The binder covers a mostly helical surface on a type III secretion system chaperone from Hydrogenophaga. Nonpolar side chains mix with charged ones here, and an alanine-rich loop borders the site. The binder is an 86-residue helical minibinder. All structures, and all effects on binding, come from computation rather than measurement.

Target sequence: MPLLTPDDVDTALDQATQAVPELGMVTRLDSSAWVLALASGHELLAEWADEPPRLVLTAPLGQPEPEHELAASRAALLHNAQWPEHGPLRVGRDDEGEWLLMTDLPASALQGPELPDQLLRFGAEQALWTLALQRIGQAASPGAAANPSAAPPMGPASALRA

Starting binder: GKEELVKAVAEAMLAFPEYRERNTSLIEKYDKSKDPKEKEFYRDRLAKFVKIWLLGQGKEKATLKYGDKILDEVIEAVRELLKEEQ

The predicted pose of the binder on its target:
């Protein structure tokens, strides 16, 4: 199998986004990095790495409420500990405290028909963790939810866009 | 028990507008899809909600024991809750 170059990766990402409208638009940042602006409005970073050859995906997840940061951290650690089920998919924080979803795709994924689906699944995980982090700890248990808000949060008619 | 947990997860799927929009859309797509690969995709997205919600509630043992195994029951409970709103 010939070695992939960053230009090959660029072509593969461009073809994937053209094939699947939900993947939105790819913008190349430099020789080995891209931003995918998903149709959902989420953005994720793709980076080509050499050792081993792989596409590294990184996506911001936003922030939990400060009072729920411990519960969110525990959920992330427990998720990561189940790595035999999730593979390289993991939730972490960078050195500035930003919550991130991360994975990598093997070089073979770039050369086959599965790349659009794998990108879609990562974007779906990003969207889910983003929503989960916004609500972790709210109504944590029937006994612990002693302070229902006097103001209802939102009705069913509220517009929800991610 | 299990039945209480199923009800709690189903209520959680509908508890916030963004959860409700996401989860009802996925259930509808799951129901309407005839392609097994598409059905698996939508089902996986719903199962991930169950697991992550349980982890967020501090129910790590329930996550290991049930995980996505209660998903069919949760989906049915969501359908019943939606009927009751009509």
């Amino acid at each position: 199998m010939p070695l992939l170059t960053p230009d090959d990766v660029d072509t593969a990402l461009d073809q994937a986004t053209q094939a699947v409208p939900e993947l939105g638009m790819v913008t190349r940042l430099d020789s080995s990095a891209w931003v995918l602006a998903l149709a959902s409005g989420h953005e994720l970073l793709a980076e080509w790495a050499d050792e081993p050859p792989r596409l590294v995906l990184t996506a911001p997840l936003g922030q939990p409420e400060p009072e729920h940061e411990l519960a969110a951290s525990r959920a992330a650690l427990l998720h990561n500990a189940q790595w035999p089920e999730h593979g390289p998919l993991r939730v972490g924080r960078d050195d500035e405290g930003e919550w991130l979803l991360m994975t990598d795709l093997p070089a073979s994924a770039l050369q086959g028909p599965e790349l659009p689906d794998q990108l879609l699944r990562f974007g779906a995980e990003q969207a889910l963790w983003t929503l989960a982090l916004q609500r972790i700890g709210q109504a944590a248990s029937p006994g612990a939810a002693a302070n229902p808000s006097a103001a209802p949060p939102m009705g069913p008619a509220s517009a929800l866009r991610a | 028990g299990k039945e209480e947990l199923v009800k709690a997860v189903a209520e959680a799927m509908l508890a916030f507008p963004e959860y409700r929009e996401r989860n009802t859309s996925l259930i509808e797509k799951y129901d309407k899809s005839k392609d097994p690969k598409e059905k698996e995709f939508y089902r996986d997205r719903l199962a991930k909600f169950v697991k992550i919600w349980l982890l967020g509630q501090g129910k790590e043992k329930a996550t290991l024991k049930y995980g996505d195994k209660i998903l069919d029951e949760v989906i049915e409970a969501v359908r019943e809750l939606l009927k009751e709103e009509q």

One target helix presents Arg121, Ala124, Glu125, Leu128, Trp129, Leu131 and Arg135, then leads into the loop containing Gln138 to Ala140. A second helical stretch presents Arg74, Ala75, Leu78, His79, Gln82 and Glu85. Binder helix 2 lies against the first of these, while helix 3 reaches both. Each mutant is compared with the parent sequence, meaning the best design up to that point.

The mutation E18D is predicted to leave binding essentially unchanged. Glu18, in binder helix 2, rests against target Leu131 and forms a salt bridge with Arg135. Aspartate is a carbon shorter but keeps the charge and both contacts. A new hydrogen bond from binder Thr63 to target Gln82 brings no evident advantage, and the parent sequence stays.

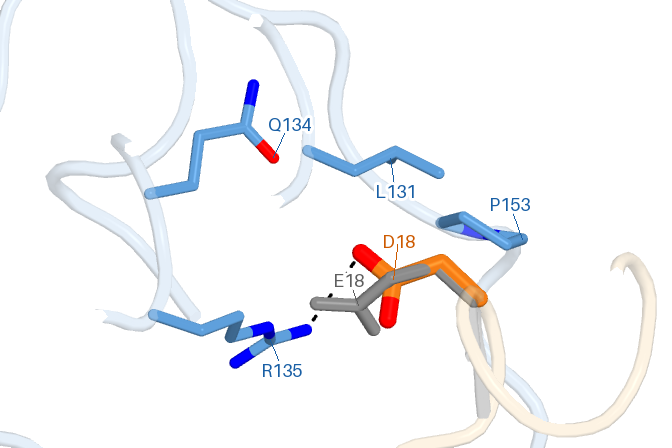
E18D near target Leu131, Gln134 and Arg135, with the old side chain in gray, the new one in orange and target residues in blue. Only one of the repeated predictions is pictured each time, with dashes for its possible hydrogen bonds; the text counts only contacts that most of the models share.

E18H+G58K+L64I is strongly disfavored by the calculation, which cannot place this mutant reliably on the target. Histidine removes the negative charge that paired with target Arg135. Binder Gly58, in a loop, only grazed target Arg74, and Leu64 in helix 4 only grazed Gln82. Losing the salt bridge or putting lysine near an arginine could each be costly, but the mutations cannot be judged separately.

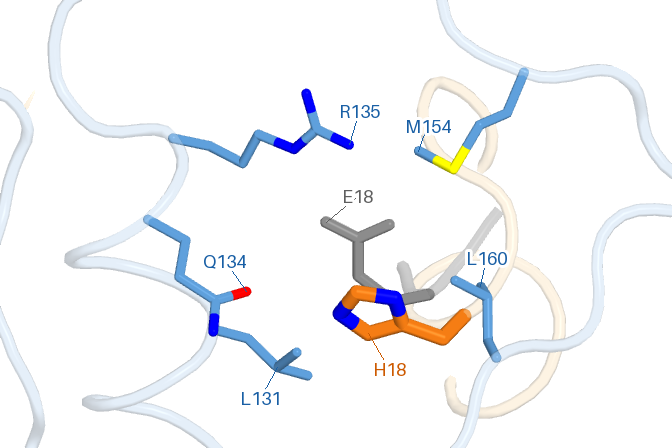
E18H, overlaid on the parent pose, near target Leu131, Gln134 and Arg135.

F41R is predicted to diminish binding sharply, and no dependable complex emerges. Phe41, in binder helix 3, lies against target Arg121. An aromatic ring can sit comfortably along an arginine side chain, whereas a second arginine brings a like charge, which may explain the result. The mutation is dropped.

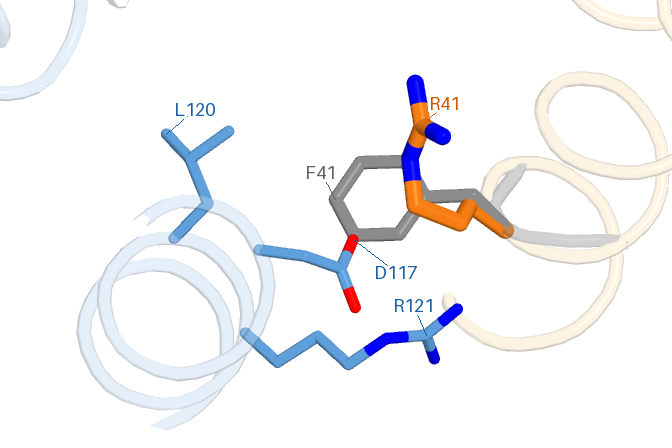
F41R, overlaid on the parent pose, near target Asp117, Leu120 and Arg121.

With F16W+Y66Q+D68E, the calculation predicts a large boost in binding. Phe16, in the loop after binder helix 1, touched only target Arg135, while the larger tryptophan also covers Gln138, Ala139 and Ala140. The binder shifts, its Lys51 gains hydrogen bonds to target His79 and Gln82, and its Trp53 meets Ala140. Positions 66 and 68 in helix 4 make no consistent target contact before or after, so Trp16 is the likeliest contributor, though it is not tested alone. This mutant becomes the parent sequence.

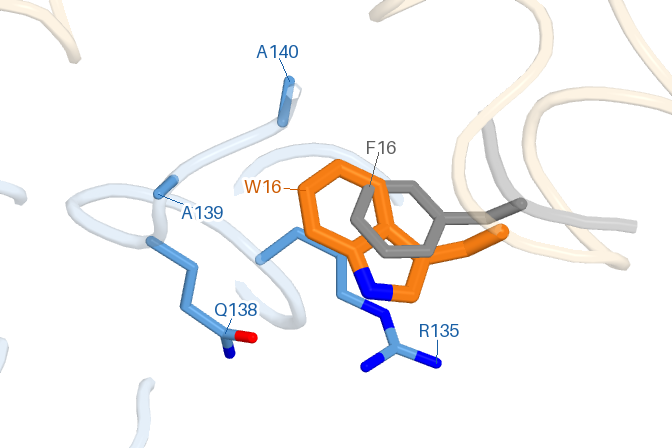
F16W with target Arg135, Gln138, Ala139 and Ala140.

The calculation heavily disfavors A12W+D44Y+K48R. Ala12 in binder helix 1 scarcely reached target Ala140, and tryptophan there contacts the very residues that Trp16 covered in the parent. In helix 3, Tyr44 trades a salt bridge with target Arg121 for a hydrogen bond to Glu125, while Arg48 keeps the lysine's salt bridge with Glu125. The binder moves, and its Arg22, Lys51 and Trp53 lose contacts with target Leu128, His79 and Ala140, respectively. New contacts in one place can evidently cost others, and the set is discarded.

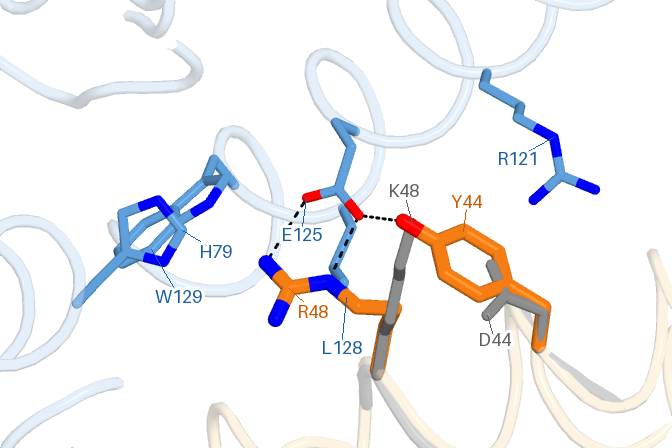
D44Y and K48R among target Arg121, Glu125, Leu128 and Trp129.

For Y19K, predicted binding is greatly diminished, with no trustworthy pose. Tyr19 in binder helix 2 lay against target Leu131 and Arg135 and hydrogen-bonded to the backbone of Leu131. Lysine lacks the ring and hydroxyl, and would bring positive charge close to Arg135. Tyrosine stays.

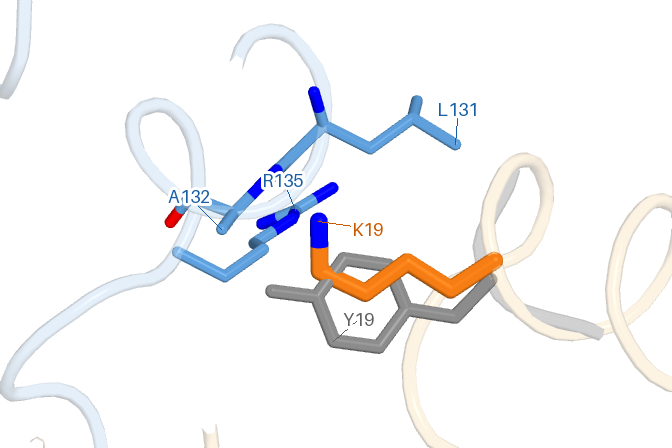
Y19K, overlaid on the parent pose, near target Leu131, Ala132 and Arg135.

A12I is also strongly disfavored by the calculation. Isoleucine makes fuller contact with target Ala140 than alanine did, but the binder shifts. Its Phe41 gains target Ala124, while its Tyr19 loses the backbone hydrogen bond to Leu131. Both mutants with a larger residue 12 move the pose, suggesting that bulk here disturbs the fit, so alanine is kept.

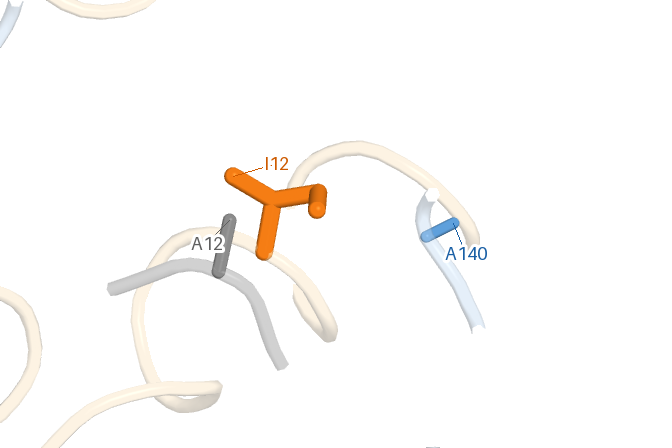
A12I beside target Ala140.

The calculation is roughly indifferent to I52L. Ile52 in binder helix 3 sits on target Leu128 and Trp129, and leucine keeps both while also reaching Ala132. This nonpolar patch seems to accept either isomer, and the parent sequence is unchanged.

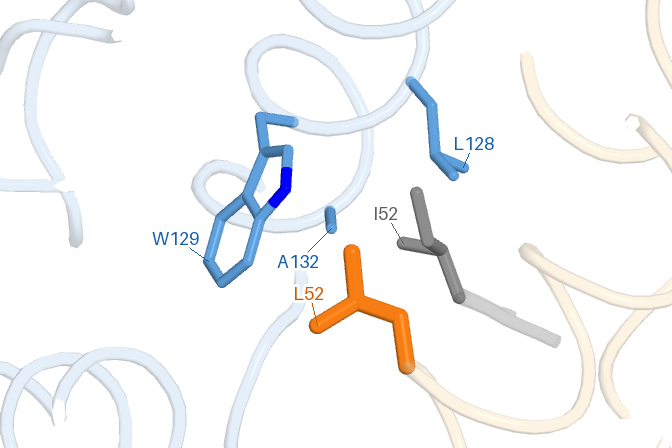
I52L with target Leu128, Trp129 and Ala132.

A15S is predicted to diminish binding substantially. Ala15 in binder helix 1 fits against target Ala140, whereas serine only brushes Ala140, Ser141 and Pro142. A polar hydroxyl probably suits this small nonpolar contact poorly, and serine is also less inclined to form a helix. Alanine remains.

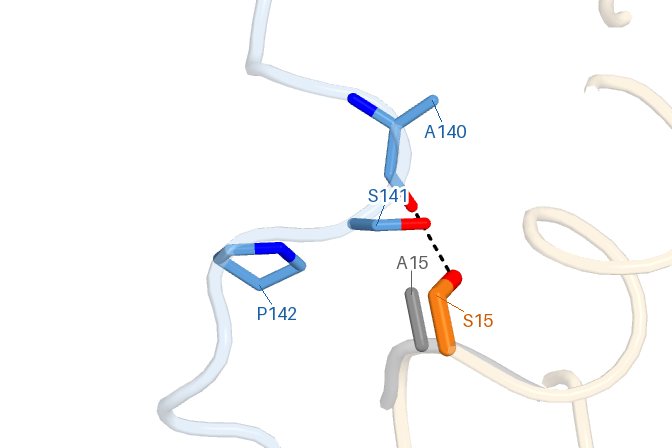
A15S near target Ala140, Ser141 and Pro142.

R22K+F41M+Q57P is disfavored by a wide margin, and the calculation finds no reliable binding arrangement. In the parent, binder Arg22 lay on target Leu128 and Leu131, Phe41 lay on Leu120 and Arg121, and Gln57 hydrogen-bonded to the backbone of Gln138. Proline cannot supply that bond and may distort the end of helix 3, while the other mutations remove flat groups from packing sites. Any of them could be responsible, and none is kept.

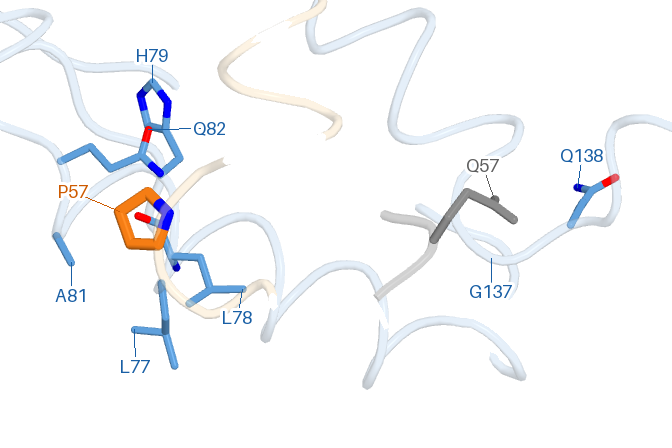
Q57P, overlaid on the parent pose, with target residues including Leu78, Gln82, Gly137 and Gln138.

Y19L is predicted to diminish binding. Leucine still touches target Leu131 and Arg135 but cannot make tyrosine's backbone hydrogen bond. The pose shifts, and binder Arg22 loses its contact with Leu131. Together with Y19K, this suggests that the position needs tyrosine's ring, its hydroxyl or both, so it is retained.

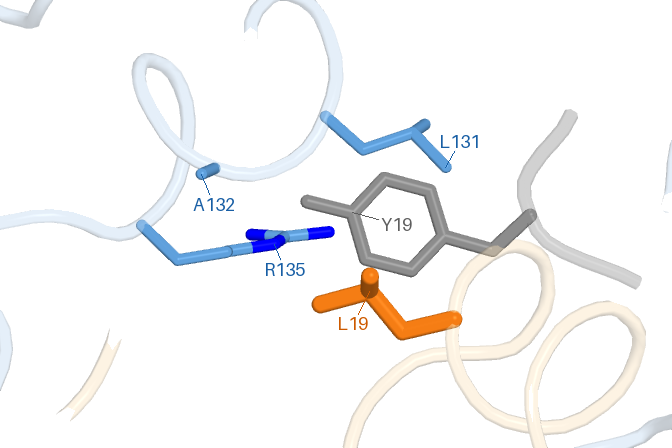
Y19L with target Leu131, Ala132 and Arg135.

The calculation favors R45M. Arg45 in binder helix 3 lay against target Ala124, and methionine keeps that contact with an uncharged side chain, plausibly a better match for a methyl group close to Arg121. Binder Phe41 now also reaches Ala124, and Tyr19 hydrogen-bonds to the backbone of target Ala132. Although binder Lys48 comes near the like charge of Arg121, this mutant becomes the parent sequence.

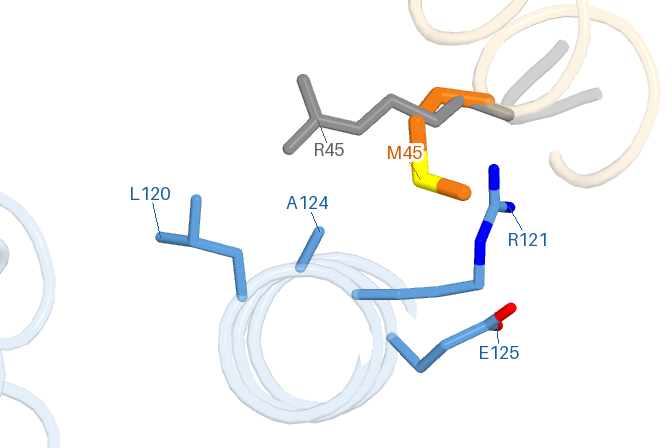
R45M among target Leu120, Arg121, Ala124 and Glu125.

L55F is predicted to diminish binding severely, leaving no credible pose. Leu55 in binder helix 3 nestles among target Ala75, Leu78 and His79. Phenylalanine is also nonpolar, but its rigid ring may be too large or the wrong shape for this space. Leucine stays.

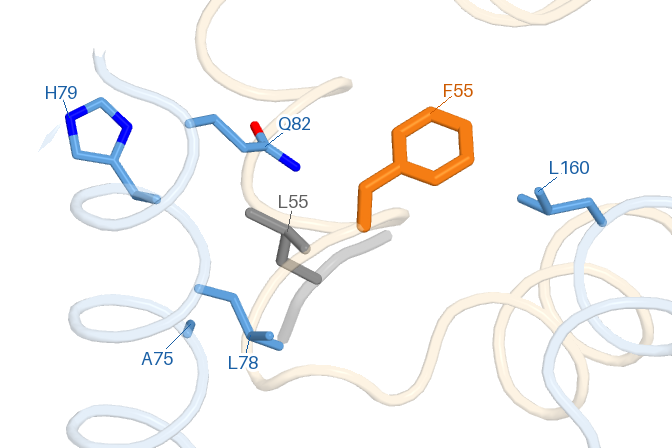
L55F, overlaid on the parent pose, near target Ala75, Leu78, His79 and Gln82.

The combination E18D+E60R+Q66K is strongly disfavored by the calculation. Asp18 again preserves the contacts with target Leu131 and Arg135, and position 66 still has no consistent target partner. In a binder loop, Arg60 keeps the contact with target Leu78 but replaces glutamate's salt bridge to Arg74 with a like-charge pairing. Binder Tyr19 also loses its bond to Ala132, and Phe41 its contact with Ala124. Since E18D alone was neutral in the starting design, the charge reversal is the leading suspect, though unproven. The parent sequence stands.

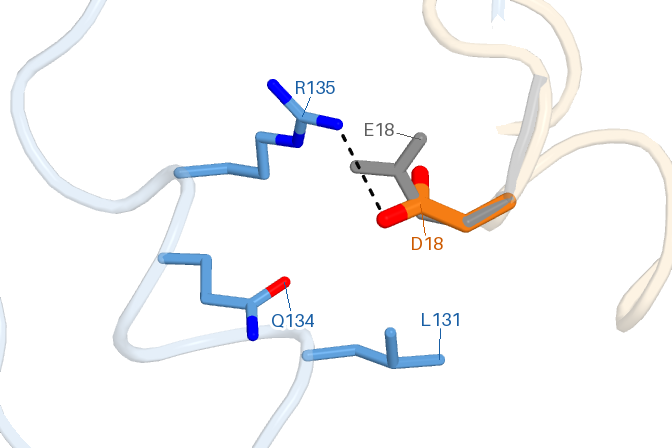
E18D with target Leu131, Gln134 and Arg135.

R22Y is predicted to boost binding. Like arginine, tyrosine in binder helix 2 lies on target Leu128 and Leu131, and an uncharged ring probably suits these leucines better. Binder Met45 now extends to target Glu125 and Leu128. The salt bridge from binder Glu60 to target Arg74 is lost, so that pair appears dispensable here. The mutation is carried forward.

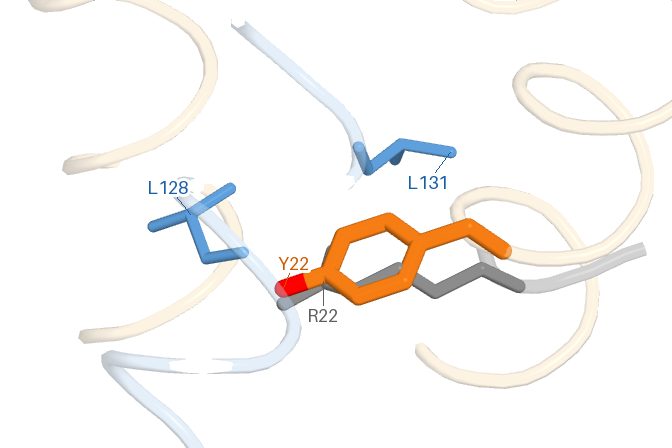
R22Y against target Leu128 and Leu131.

The best design overall carries F16W+R22Y+R45M+Y66Q+D68E. Its interface is modelled with confidence, and it is predicted to bind far better than the starting binder.

Final binder: GKEELVKAVAEAMLAWPEYREYNTSLIEKYDKSKDPKEKEFYRDMLAKFVKIWLLGQGKEKATLKQGEKILDEVIEAVRELLKEEQ

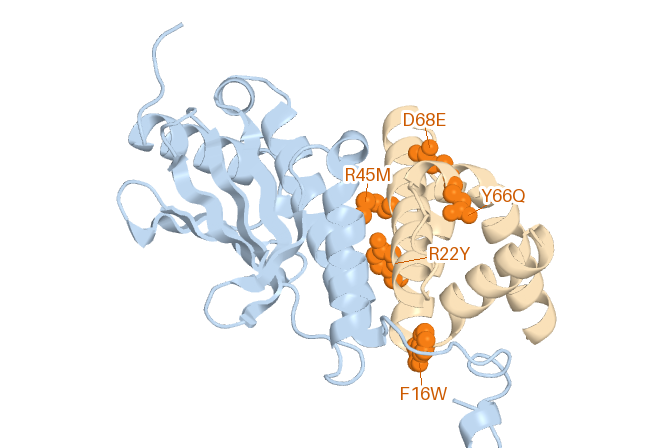
The final complex, with the target in pale blue, the binder in pale orange and side chains that differ from the start as orange spheres.

The predictions favor uncharged side chains along the target helix from Ala124 to Leu131: tyrosine at binder position 22, methionine at 45, phenylalanine at 41 and isoleucine or leucine at 52, alongside the untested Phe49. Toward target Arg135 and the following loop, they favor Tyr19 with its hydrogen bond to the backbone, Trp16 as part of a combined change, and alanines at 12 and 15. On the other helical stretch, leucine at 55 suits the space by target Ala75 and Leu78.

Around this packing, the favored design pairs opposite charges: binder Glu18 with target Arg135, where aspartate also serves, Asp44 with Arg121, Lys48 with Glu125, and Lys51 with Glu85. The calculations argue against extra bulk at 12 or 55, serine at 15, loss of the tyrosine at 19, and new positive charges facing the target's arginines, as at 19, 41 and probably 60.